Biochemist: A tyrosine sits on one strand of our target, with leucines and acidic residues along the next. The protein is a SmpA/OlmA domain-containing lipoprotein from Flavobacteriaceae, and the binder is an 84-residue minibinder.

The target sequence is MINENELKGKTKTEVLKLLGTPFKGAITNVWTYKKGSSNELEAEITVYFDPENGKVLLTDCETV

The starting binder is SPPPSLRLFVMAVEVTAAGRRYRAELYAIPEGAVVEVRPLDGEEDRRSRLLRILIREAFSGRRPASSVSAAEIEAKVRKFAAQL

How do they meet?

Structural biologist: Every structure and outcome here is computed, not measured. The binder's first helix lays L50 and L54 against target P51, L57, Y48 and L58, while its R46 and R49 pair with acids in the target's D50 to E52 stretch. The second helix supplies F80 and two lysines, K76 and K79, near target D60. Each mutant is compared with the parent, the best design so far.

Biochemist: Does F80Y reduce the binder's hold on the target?

Structural biologist: Yes, the predicted hold is greatly reduced. F80 rests against target Y48, L58 and D60, whereas the tyrosine mutant cannot be placed reliably. The added hydroxyl may lack room or a hydrogen-bonding partner.

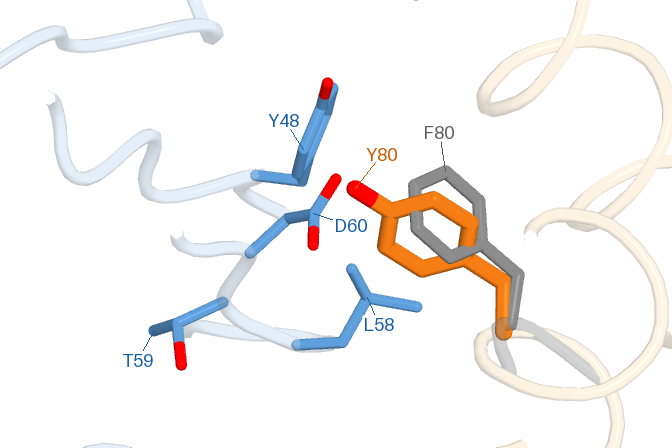
F80Y overlaid on the parent's pose near target Y48, L58 and D60, with the old side chain gray, the new one orange and target residues blue. In every panel, a dashed line is a polar contact in that particular model; the discussion ignores those that don't recur across predictions.

Biochemist: Should A58S be considered a downgrade?

Structural biologist: No, it is predicted to be essentially a lateral move. The alanine, on the first helix, grazes target Y48. Serine also brushes D60 and E62, apparently too lightly to matter, so alanine stays.

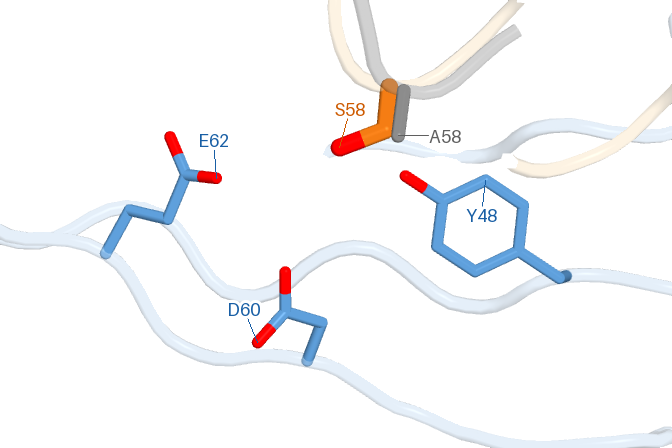
A58S beside target Y48, D60 and E62.

Biochemist: Does K79L reduce binding?

Structural biologist: Yes, it reduces predicted binding. The lysine forms a salt bridge with target D60, which leucine cannot do, and the mutant has no dependable pose. That loss may contribute, but one substitution cannot show that the charge is required.

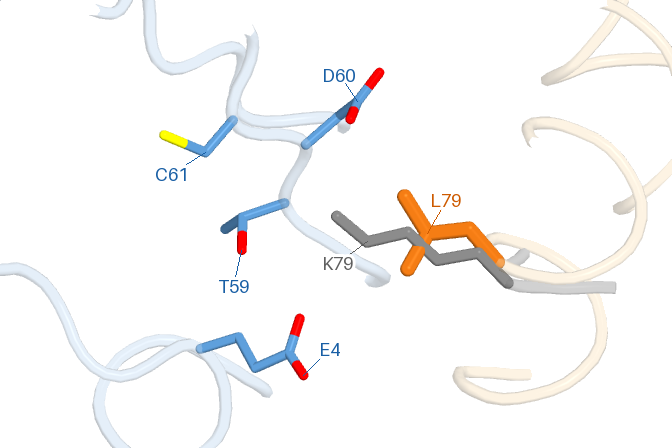
K79L near target E4, T59 and D60.

Biochemist: What does E57Q do to affinity?

Structural biologist: Predicted affinity rises, and this becomes the parent. Both side chains lie against target V30 from the first helix, so the contacts don't explain the gain. Shedding a negative charge plausibly helps against such an acidic surface.

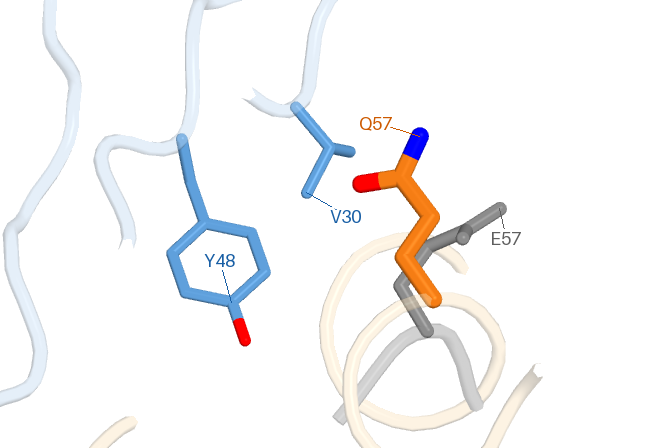
E57Q beside target V30 and Y48.

Biochemist: Does L84D loosen the hold?

Structural biologist: Yes, the modelled hold is looser. L84, the binder's last residue, nestles against target L57 and L58. Aspartate leaves the placement uncertain, probably because a short, charged side chain is a poor partner for two leucines.

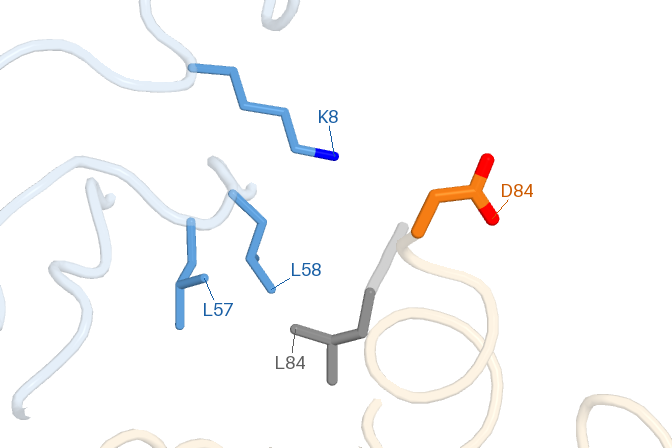
L84D near target K8, L57 and L58.

Biochemist: Is L50R+Q57E a downgrade from the parent?

Structural biologist: Yes, a predicted downgrade. The new arginine keeps contact with target L57 and forms a salt bridge with D50, but the packing on P51 goes, and binder R46 loses its own bridge to D50. The glutamate still touches target V30, yet it undoes the earlier gain, so the arginine cannot be singled out.

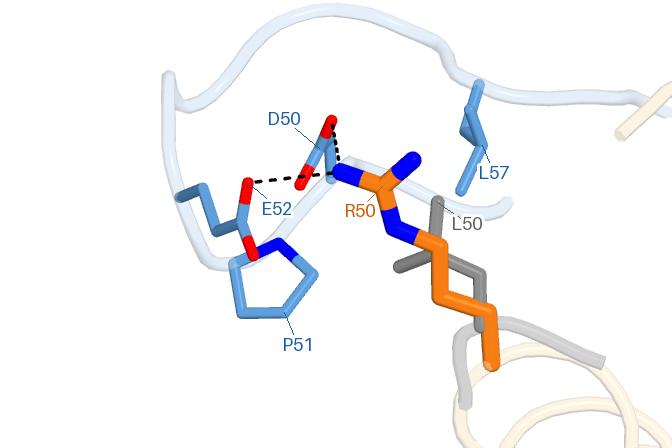
L50R among target D50, P51, E52 and L57.

Biochemist: Does K79F weaken binding?

Structural biologist: No, predicted binding holds, and the parent is unchanged. Phenylalanine gives up the salt bridge but still lies against target D60, while binder L84 loses contact with target L58. The bridge therefore seems dispensable in this parent. Perhaps the ring compensates in a way that leucine did not.

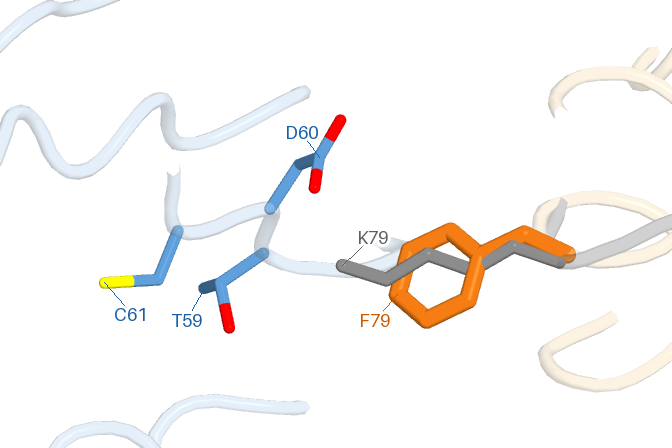
K79F beside target T59, D60 and C61.

Biochemist: How does affinity change with I53L+L84F?

Structural biologist: Predicted affinity falls sharply, and no convincing complex emerges. In the parent, I53 on the first helix only skims target P51, while L84 sits on target L57 and L58. A ring may fit those leucines badly, but either mutation could be responsible.

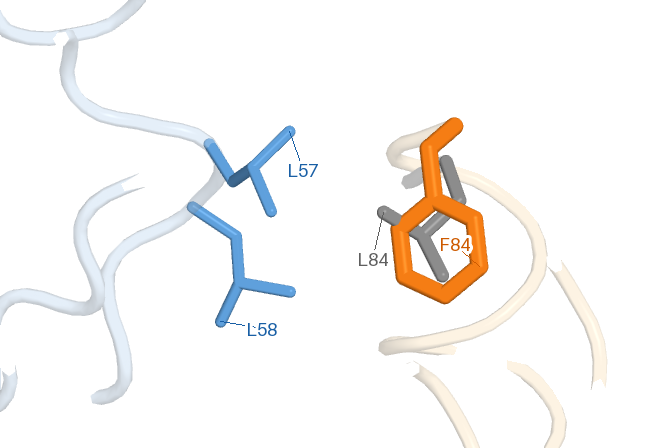
L84F near target L57 and L58.

Biochemist: On the current parent, does A58S reduce the hold?

Structural biologist: No, the predicted hold is about the same. Serine just brushes target Y48, as alanine does. Its hydroxyl seems to find nothing useful, and alanine again stays.

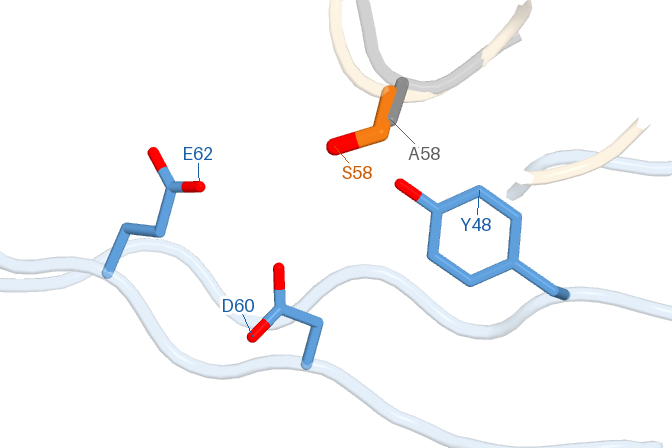
A58S near target Y48, D60 and E62.

Biochemist: Should R46F+L54H count as a downgrade?

Structural biologist: Yes, a large one in the prediction, with no trustworthy pose. Phenylalanine cannot replace the salt bridges from R46 to target D50 and E52. Histidine brings a polar ring to where L54 meets target Y48, L57 and L58. Both changes could be costly, and this mutant doesn't separate them.

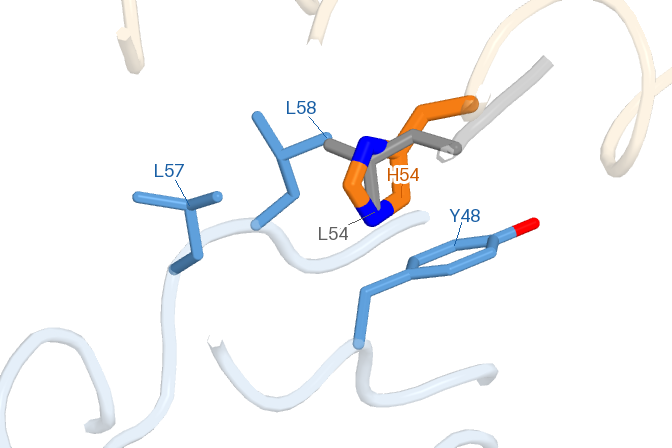
L54H near target Y48, L57 and L58.

Biochemist: Does L50M reduce binding?

Structural biologist: No, computed binding holds. Methionine covers target P51 and L57 just as leucine does, suggesting that either nonpolar chain will serve. The parent keeps its leucine.

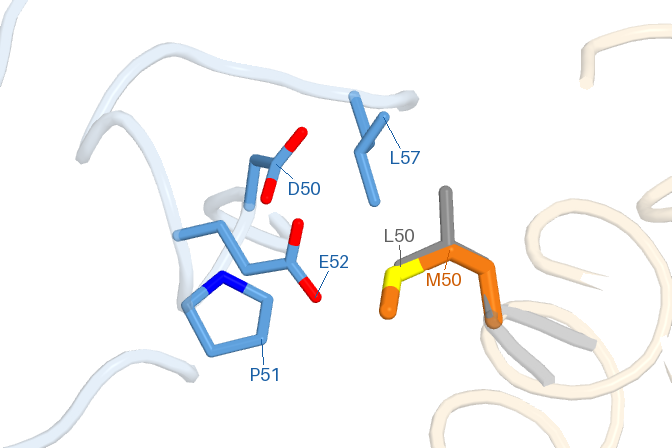
L50M beside target D50, P51 and L57.

Biochemist: Describe the change in affinity with L54I+Q83T.

Structural biologist: Predicted affinity rises, and both mutations enter the parent. Isoleucine retains the contacts with target Y48, L57 and L58. Threonine, late in the second helix, keeps the packing on target L58 and the backbone hydrogen bond to K8. Binder F80 actually loses its contact with target Y48, so the contacts offer no clear reason, and neither mutation can take the credit alone.

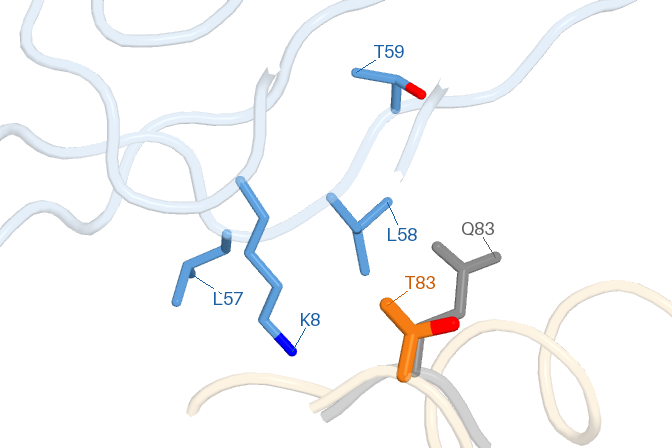
Q83T beside target K8, L57 and L58.

Biochemist: Does L84Y lessen the hold?

Structural biologist: Yes, the predicted hold is far weaker. The leucine's packing on target L57 and L58 gives way to an unresolved placement. This echoes the mutant containing L84F and suggests that aromatic rings are the wrong shape here.

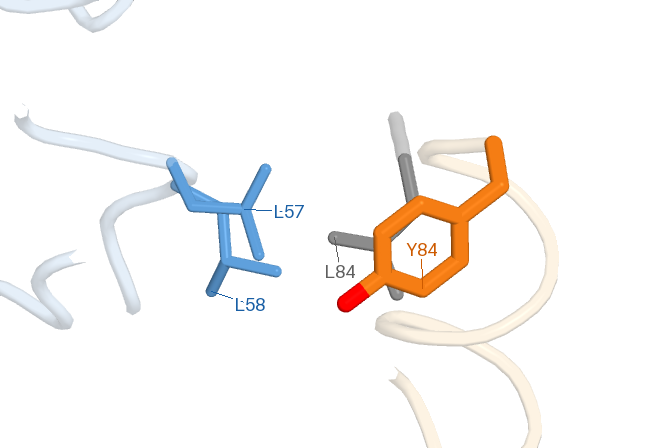
L84Y near target L57 and L58.

Biochemist: Is L84M a downgrade?

Structural biologist: No, a predicted upgrade, and it becomes the parent. Methionine keeps both contacts, with target L57 and L58. Elsewhere, binder L50 picks up packing on target D50 and P51, and F80 returns to target Y48. A flexible nonpolar chain may let both helices settle better than the other side chains tried here do.

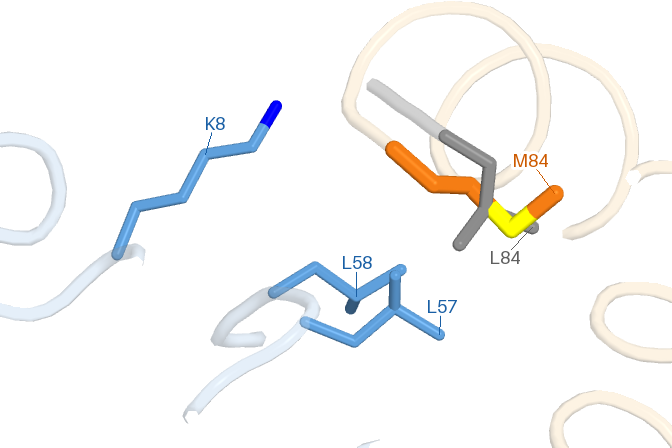
L84M beside target K8, L57 and L58.

Biochemist: Does F80I reduce binding?

Structural biologist: Yes, it greatly reduces predicted binding. The phenyl ring spans target Y48, L58 and D60, and with isoleucine no reliable pose is found. Given the tyrosine result, the site appears to need a flat ring without a polar tip.

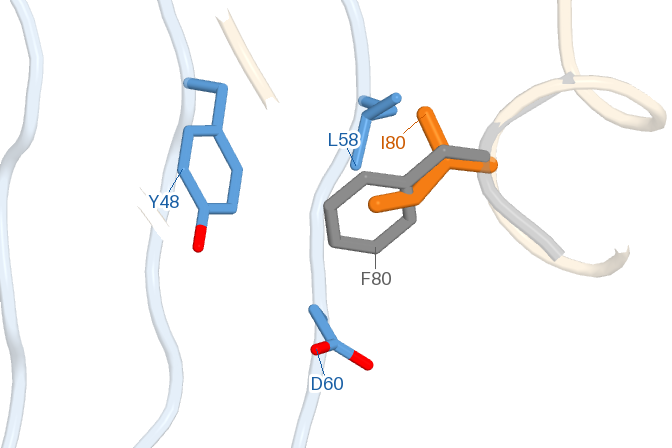
F80I overlaid on the parent's pose near target Y48, L58 and D60.

Biochemist: What happens to affinity with K79Y?

Structural biologist: Predicted affinity falls steeply. The salt bridge to target D60 is removed, and the binder's position becomes uncertain. Phenylalanine was tolerated without that bridge, so charge alone is an insufficient explanation. The hydroxyl or the intervening mutations may matter, but the contacts cannot settle it.

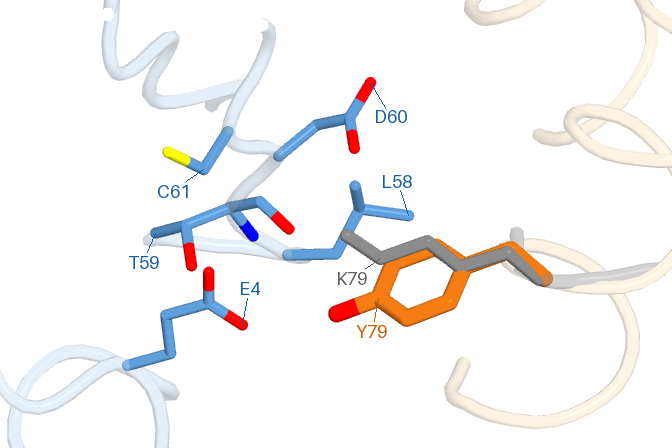
K79Y overlaid on the parent's pose near target E4, T59 and D60.

Biochemist: Does E72F reduce the hold?

Structural biologist: No, the predicted hold becomes firmer, and the mutation is kept. E72, on the second helix, has no consistent target contact in the parent, and phenylalanine only grazes target E62. The gains appear elsewhere: binder R62 hydrogen-bonds to target T46, R63 forms a salt bridge with E62, and K79 hydrogen-bonds to the backbone of T59. In the starting design, E72 lay close to target E62, so relief of repulsion may matter more than the ring itself.

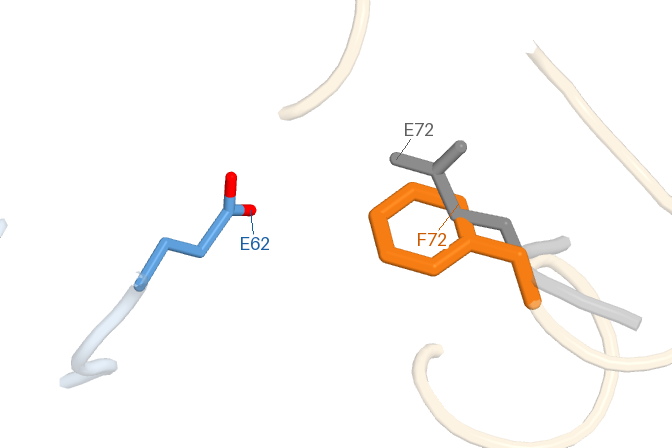
E72F near target E62.

Biochemist: Which design comes out best overall?

Structural biologist: The one carrying L54I+E57Q+E72F+Q83T+L84M. It is predicted to bind far better than the start, with a confidently modelled interface.

Its sequence is SPPPSLRLFVMAVEVTAAGRRYRAELYAIPEGAVVEVRPLDGEEDRRSRLLRIIIRQAFSGRRPASSVSAAFIEAKVRKFAATM

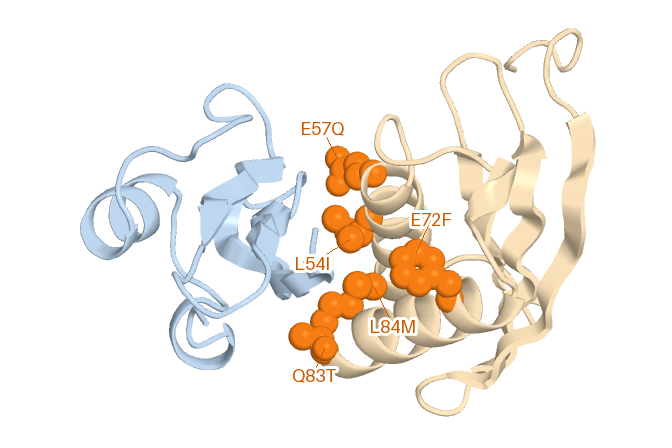
The final complex, with the target pale blue, the binder pale orange and side chains that differ from the start shown as orange spheres.

Biochemist: So what does this target want from a binder?

Structural biologist: The predictions favor a closely fitted nonpolar center over target Y48, P51, L57 and L58. On the binder, that means phenylalanine at 80, leucine or methionine at 50, an aliphatic chain such as isoleucine at 54, and methionine at 84. T83 adds packing beside them, though its benefit is seen only together with I54.

Around that center, they favor positive charge facing the target's acids. Binder R46 and R49 serve the D50 and E52 side, while R63, K76 and K79 serve the E4, D60 and E62 side. At binder positions 57 and 72, the uncharged glutamine and phenylalanine do better than glutamate, whereas serine at 58 adds nothing.

The changes to avoid are tyrosine or isoleucine at 80, aspartate or tyrosine at 84, and probably phenylalanine there too. At 79, the predictions tolerate phenylalanine but disfavor leucine and tyrosine, leaving lysine the safest choice.